The target is cytochrome c-554(548) from Gammaproteobacteria.

Target sequence: MVSFCTNNHNVYNEWLIMTYLFNGFRTLTTAILLISAMSTNAYAMPKGDASKGEIKTPSCRFCHGSNGIAPQPSYPNLAGQQPQYLYDAMLAYTNDMRKGPMASMMKGQLQNLSTQDLADIAAYYSAMK

Starting minibinder: MSEEDRRLLRILLRLIRRRIRSEKAMKYERRSLRTMARWFRKQARNGNFDPELVRHPIEYLRQ

Structure prediction before any mutation:
């Protein structure tokens, strides 16, 4: 038979401390996970509605074409691109994070649109073809 | 700026003005057309007018 520790007052205190620390660790890790979950949506793209995007894009078609396929090489195609990419690209123009000769034109076209408007537009073009 | 470039700019601005005055112009369209006109006028004043950028907008607005 394995011998037991005879100094059991210290053993009980150590077990109580270990239990307390374990429960504190569990509550701390639970709180950390909840905080992380609440902060993961800080920059999430709003859910886009392609039907609302359709009514918001007549002006885009002057340069990008009526079907999101630009008829001249000066302008990029928009049709079929990923909605997150389109959304982030439009935000980048409004935040002056994109440079180039057309950057101020794009910013001027986008700067008064809400993030919901941008998400709707991204949904519209991403759903094409 | 060449004389051809000035002609293209005048055509573009005339078509934009016509579209803005149209009863068929949508709310987002009028604002966008004013922004486009302002931008191309600025490019011309600064010596940066590129006639390639107006070809499709002119064709689209002629419809």
């Amino acid at each position: 038979m394995v011998s037991f520790c005879t100094n059991n007052h210290n053993v009980y205190n150590e077990w109580l401390i270990m239990t307390y620390l374990f429960n504190g660790f569990r509550t701390l890790t639970t709180a950390i996970l909840l905080i992380s979950a609440m902060s993961t949506n800080a920059y999430a793209m709003p859910k886009g509605d392609a039907s609302k995007g359709e009514i918001k894009t007549p002006s885009c078609r002057f340069c990008h074409g009526s079907n999101g396929i630009a008829p001249q090489p000066s302008y990029p195609n928009l049709a079929g691109q990923q909605p997150q990419y389109l959304y982030d690209a439009m935000l980048a123009y409004t935040n002056d994070m994109r440079k180039g000769p057309m950057a101020s034109m794009m910013k001027g076209q986008l700067q008064n649109l809400s993030t919901q408007d941008l998400a709707d537009i991204a949904a519209y073009y991403s759903a094409m073809k | 700026m060449s004389e051809e470039d000035r002609r293209l700019l005048r055509i573009l601005l005339r078509l934009i003005r016509r579209r803005i005055r149209s009863e068929k112009a949508m709310k987002y369209e009028r604002r966008s057309l004013r922004t486009m006109a302002r931008w191309f006028r600025k490019q011309a004043r600064n010596g940066n007018f590129d006639p390639e950028l107006v070809r499709h907008p002119i064709e689209y607005l002629r419809q």

All structures and binding changes here come from computer prediction, not from laboratory measurement.

## Round 1

Q: What does M26→I do in a loop of the binder?

A: The modelled interface is essentially unchanged, so the starting design remains the reference. Methionine only grazes target I55 and P58. Isoleucine packs against I55, but this hydrophobic contact brings no evident benefit.

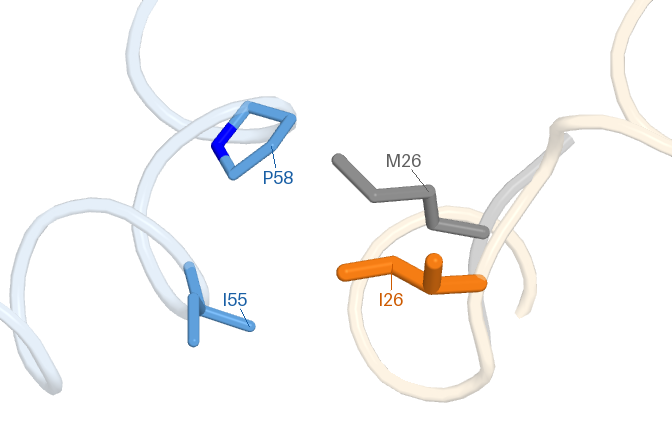
M26→I near target I55 and P58, with the old side chain gray, the new one orange and target residues blue. These views use one predicted model apiece and draw its polar contacts as dashes; the discussion ignores those that don't recur across predictions.

## Round 2

Q: Does E52→D, in helix 3, matter?

A: The modelled interface holds steady, and E52 stays. Both residues hydrogen-bond to target Q72 through their backbone, which plausibly makes side-chain length unimportant.

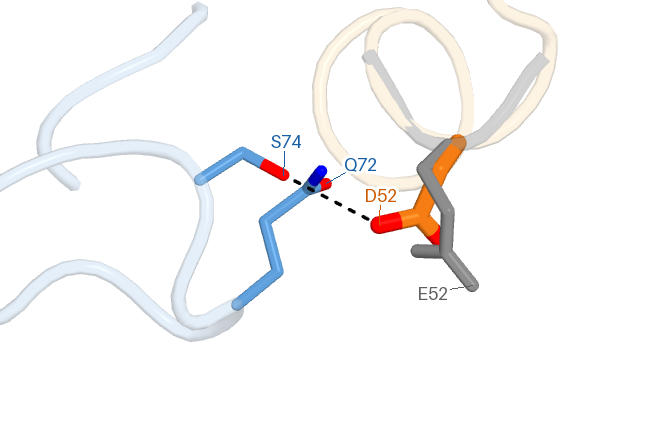
E52→D beside target Q72 and S74.

## Round 3

Q: What about M26→R/R55→F, in the loop and helix 3?

A: Neither is kept, as the modelled interface hardly moves. Arginine at 26 skims target I55 and P58 just as methionine does. Phenylalanine at binder position 55 largely gives up the packing on target Q72, at no apparent cost.

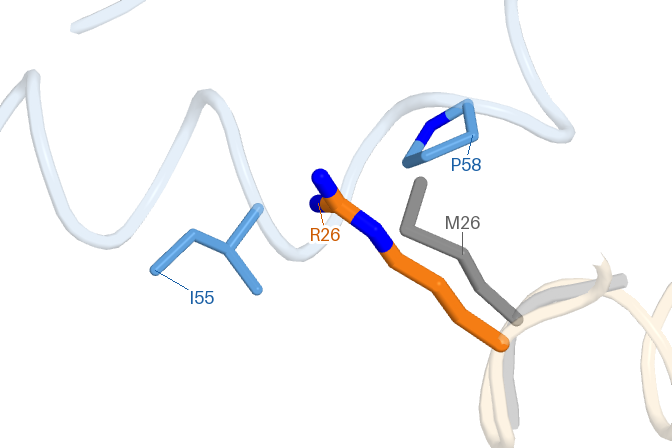
M26→R near target I55 and P58.

## Round 4

Q: How does P57→F fare in helix 3?

A: The modelled interface deteriorates, and proline stays. P57 lightly touches target F62, C63, Q72 and Y75. The ring may be too bulky for that space, but the mutant has no reliable predicted pose to confirm this.

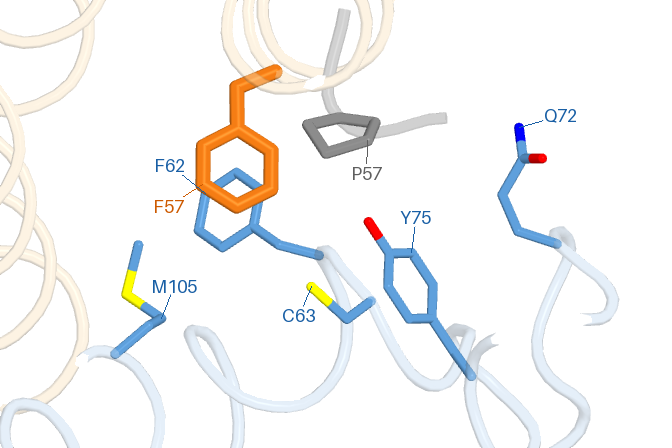
P57→F among target F62, C63, Q72 and Y75.

## Round 5

Q: What follows from M26→N/L53→H, in the loop and helix 3?

A: The modelled interface improves, making this the new reference. N26 hydrogen-bonds to the backbone of target I55. H53 keeps leucine's packing on target Y75 and M102, and its polar ring hydrogen-bonds to Y75 where leucine used its backbone. Either mutation could be responsible.

Elsewhere, binder E29 gains packing on target P58, while binder T35, W39 and H56 lose contacts with target Q109, S104 and R61, respectively.

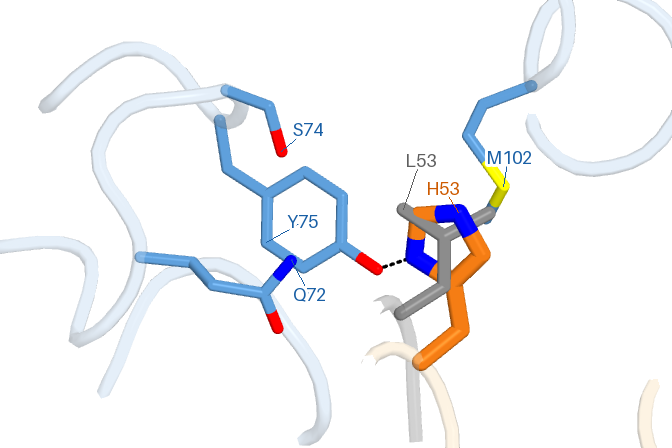
L53→H beside target Y75 and M102.

## Round 6

Q: What happens with S32→G in helix 2?

A: The modelled interface improves greatly, and G32 joins the reference. Serine's packing on target S59 and its side-chain hydrogen bond to target Q109 disappear, while the backbone bond to Q109 survives. Binder T35 and W39 regain their packing on target Q109 and S104. Glycine usually destabilizes helices, but here removing the side chain may let the helix settle closer.

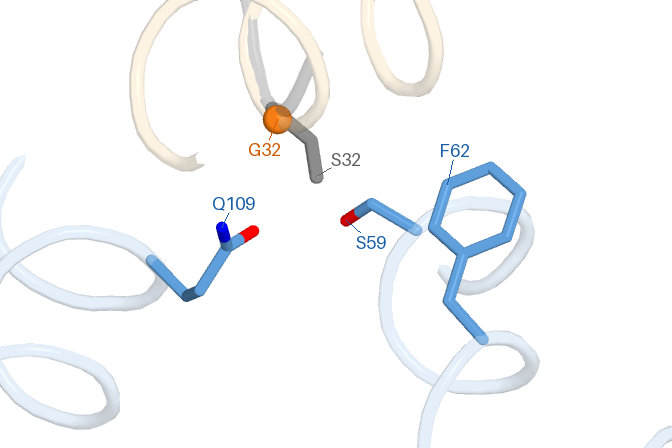
S32→G near target S59, F62 and Q109.

## Round 7

Q: How does the design respond to T35→V/Y60→Q, in helices 2 and 3?

A: Both are carried forward, because the modelled interface improves. Valine replaces threonine's hydroxyl with a methyl, which may better suit the same packing on target G108 and Q109. Q60 keeps tyrosine's contact with target F62 but releases R61, and binder P57 now packs on F62 too. The two contributions cannot be separated.

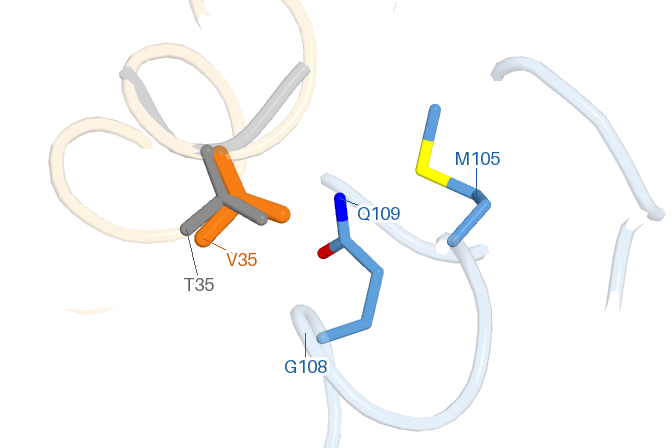
T35→V beside target G108 and Q109.

## Round 8

Q: What comes of M36→F/D50→P, in helix 2 and a loop?

A: The modelled interface deteriorates, so the reference stands. F36 retains methionine's packing on target F62 and M105 and adds S59 and C63. Binder position 50 has no stable target contact either way, so the contacts leave the loss unexplained.

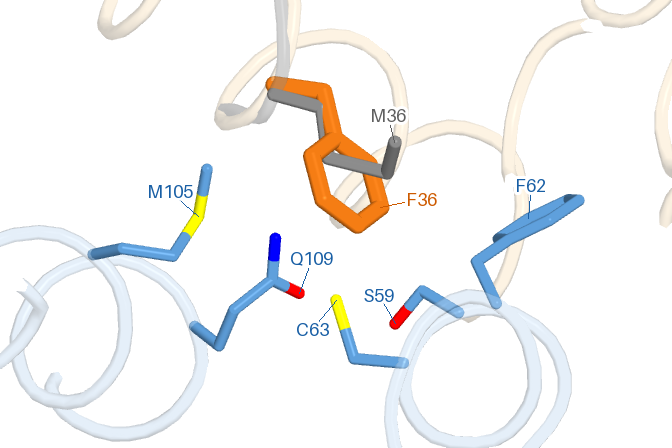
M36→F among target S59, F62, C63 and M105.

## Round 9

Q: And I20→L/M36→F, in helices 1 and 2?

A: This pair leaves the modelled interface about level and is dropped. Neither residue at binder position 20 engages the target steadily. F36 again reaches target C63 as well as F62 and M105.

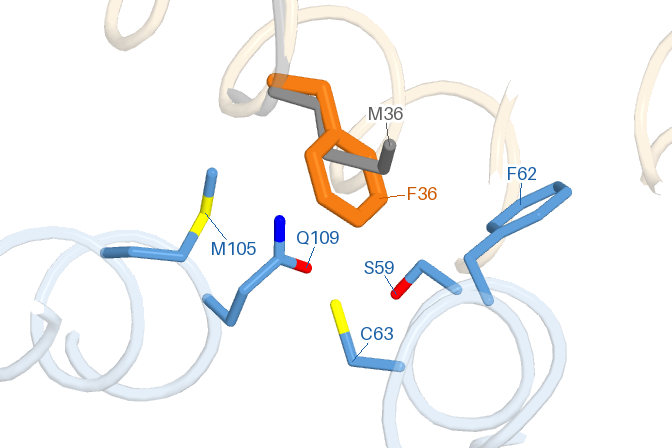
M36→F near target F62, C63 and M105.

## Round 10

Q: What does M36→F do alone?

A: The modelled interface shows no real change, and M36 remains. The ring adds target S59 and C63 to its neighbours, but broader packing need not be better packing. This points to D50→P as the likely problem in round 8, perhaps because proline constrains the loop.

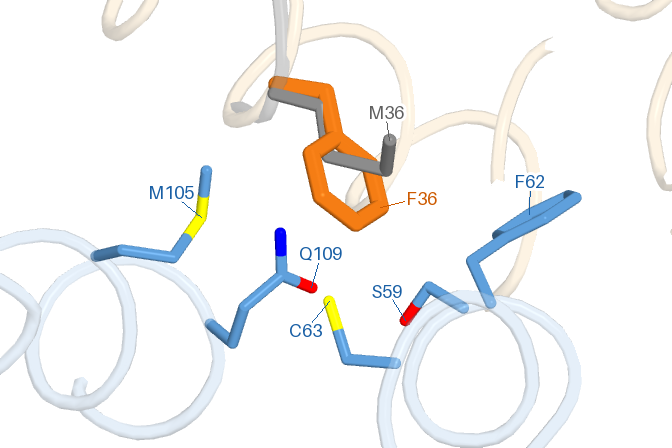
M36→F with target S59, F62, C63 and M105.

## Round 11

Q: What is the effect of N26→T in the loop?

A: The modelled interface deteriorates, and N26 is retained. Threonine loses the hydrogen bond to the backbone of target I55 and only brushes I55 and P58, although binder Y28 gains packing on P58. Methionine, isoleucine and arginine also lack that bond, suggesting that asparagine's amide has the reach and geometry for it.

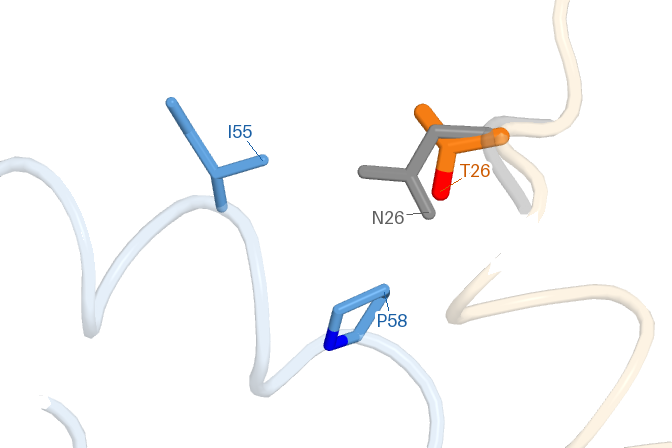
N26→T near target I55 and P58.

## Round 12

Q: How does helix 2 take M36→L/F40→L?

A: The modelled interface deteriorates sharply, and both are discarded. L36 keeps target M105 but loses F62, while L40 loses phenylalanine's contact with M105. Both leucines are hydrophobic, so shape and reach probably matter, though neither is tested alone.

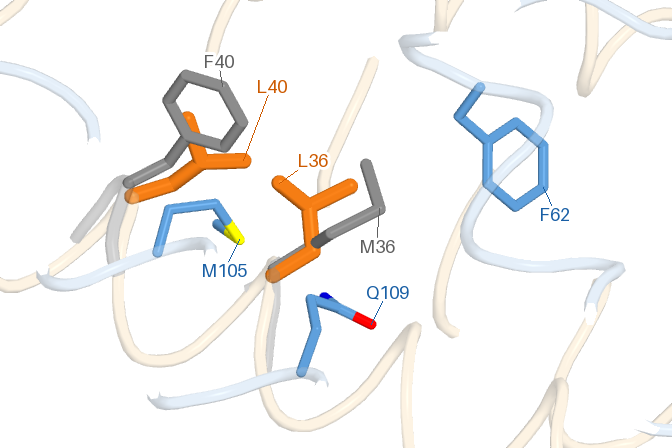
M36→L/F40→L near target F62 and M105.

## Round 13

Q: What results from W39→F/P57→Q, in helices 2 and 3?

A: The modelled interface deteriorates, leaving the reference in place. F39 still packs on target M102 and M105 but loses both packing and a hydrogen bond with S104; its smaller ring lacks tryptophan's NH donor. Q57 loosens the contact with target F62. Either loss could matter, and new packing by binder R19 and H56 does not compensate.

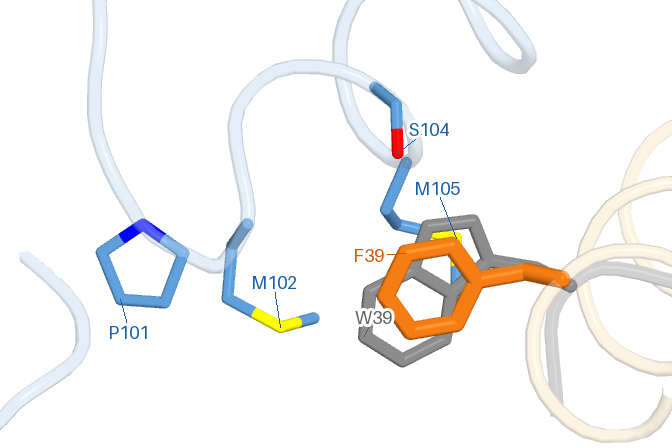
W39→F beside target M102, S104 and M105.

## Round 14

Q: Where does Y28→S/F40→I, in helix 2, lead?

A: The modelled interface deteriorates severely, and neither is adopted. Tyrosine spans target I55, K56 and L113, whereas serine reaches only K56, adding a hydrogen bond to its backbone. I40 loses target M105. Binder H53 and P57 also lose target Y75 and F62, respectively, despite gains elsewhere. Losing both aromatic rings probably costs too much packing, though their shares are unknown.

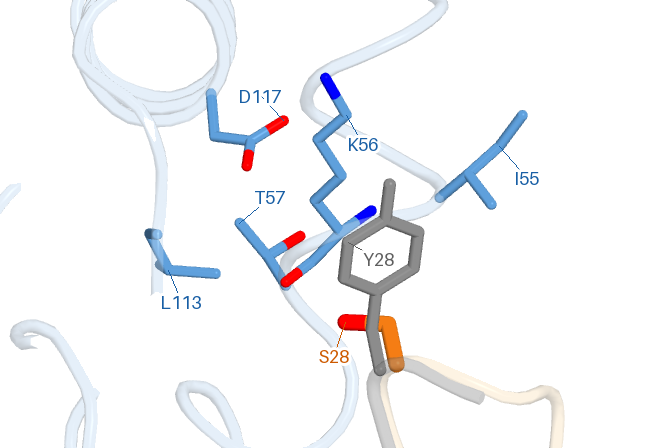
Y28→S near target I55, K56 and L113.

## Round 15

Q: What about M36→F/P51→A, in helices 2 and 3?

A: The modelled interface is much the same, as with M36→F alone, and the reference stays. F36 again packs on target S59, F62, C63 and M105. Binder position 51 has no lasting target contact and appears to tolerate alanine.

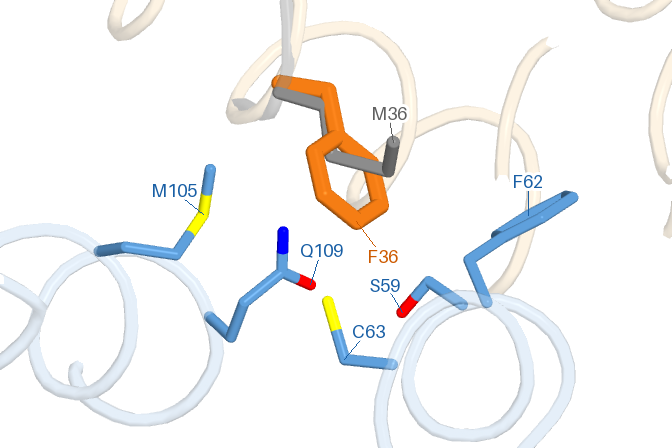
M36→F beside target S59, F62, C63 and M105.

## Round 16

Q: Does M36→I/P57→T, in helices 2 and 3, change anything?

A: The modelled interface barely shifts, so the pair is set aside. Unlike leucine in round 12, I36 holds both target F62 and M105. T57 only grazes F62, but binder R19 now packs there, possibly compensating. Binder H53 moves its hydrogen bond from target Y75 to S74.

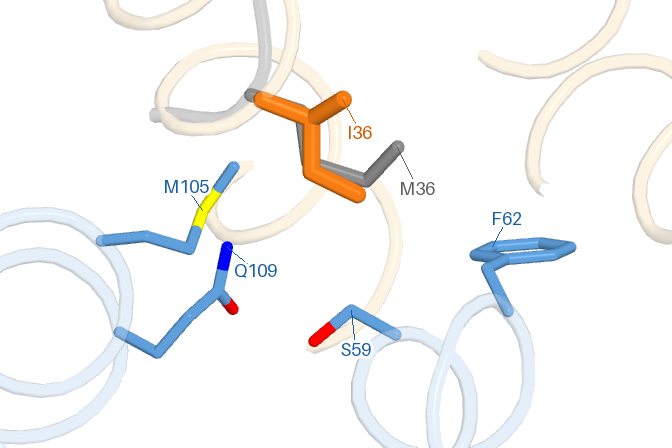
M36→I near target F62 and M105.

## Round 17

Q: What does R19→A do in helix 1?

A: The modelled interface deteriorates markedly, and R19 stays. Arginine makes only glancing contact with target F62, and alanine no steady contact. Binder E29 even gains a salt bridge with target R61. The contacts do not explain so large a loss; arginine may support the binder's own fold.

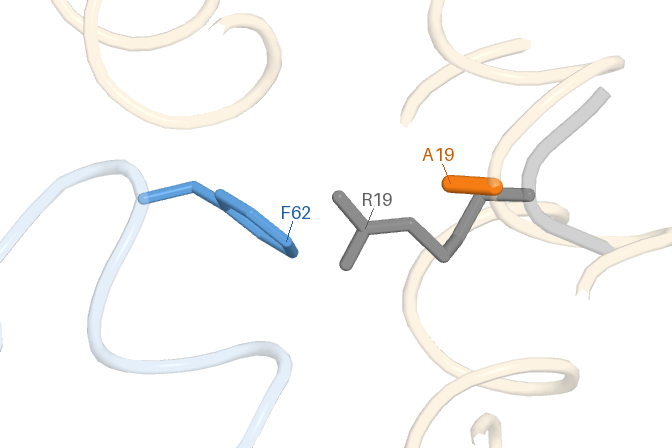
R19→A near target F62.

## Round 18

Q: How does M36→F/W39→S fare in helix 2?

A: The modelled interface deteriorates, and the pair is dropped. F36 packs as it does alone, while S39 keeps target M105 but loses M102 and S104. Since M36→F alone is neutral, losing tryptophan's broad ring and hydrogen bond is the likely cause.

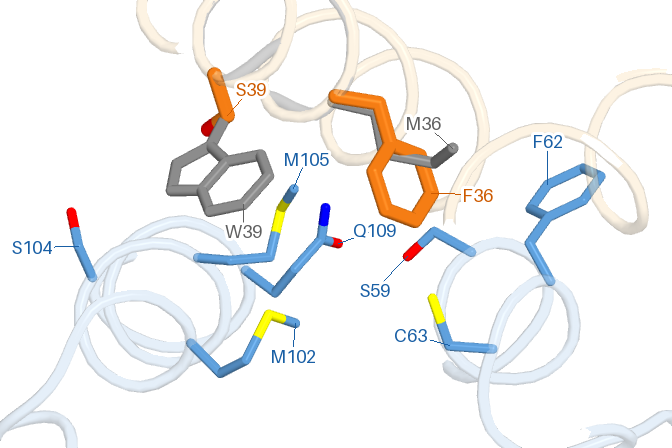
M36→F/W39→S near target F62, M102, S104 and M105.

## Round 19

Q: What happens with R31→M in helix 2?

A: The modelled interface is effectively unchanged, and R31 remains. Arginine skims target N112 and L113. Methionine packs on L113, but as in round 1, an added hydrophobic contact yields no clear gain.

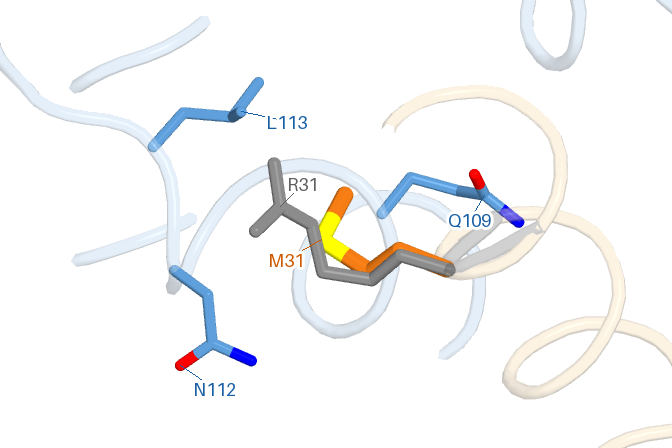
R31→M near target N112 and L113.

## The final design

The best design is the round 7 reference, carrying M26→N/S32→G/T35→V/L53→H/Y60→Q. Its modelled interface is confidently predicted and greatly improved over the start.

Final sequence: MSEEDRRLLRILLRLIRRRIRSEKANKYERRGLRVMARWFRKQARNGNFDPEHVRHPIEQLRQ

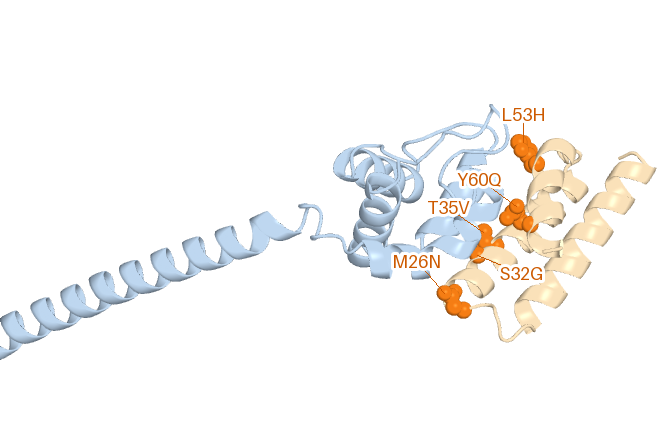
The final complex, with the target pale blue, the binder pale orange and side chains that differ from the start as orange spheres.

## What this target wants

The predictions favor hydrophobic cover for target F62 and M105. Binder L33, M36, P57, Q60 and L61 surround F62, while M36, W39 and F40 pack on M105. Position 36 accepts methionine, phenylalanine and apparently isoleucine. Tryptophan suits 39, where it also reaches target M102 and hydrogen-bonds to S104. Aromatic Y28, over target I55, K56 and L113, and F40 seem worth keeping, though each is only replaced in pairs.

Glycine at binder position 32, facing target Q109, gives the clearest predicted gain. Asparagine is favored at 26 for bonding to the target backbone. H53 against target Y75, V35 against target G108 and Q109, and Q60 belong to favorable pairs, without individual credit.

The predictions argue against replacing binder R19 with alanine, putting phenylalanine at 57, shrinking the aromatic side chains of helix 2 and, probably, placing proline at 50.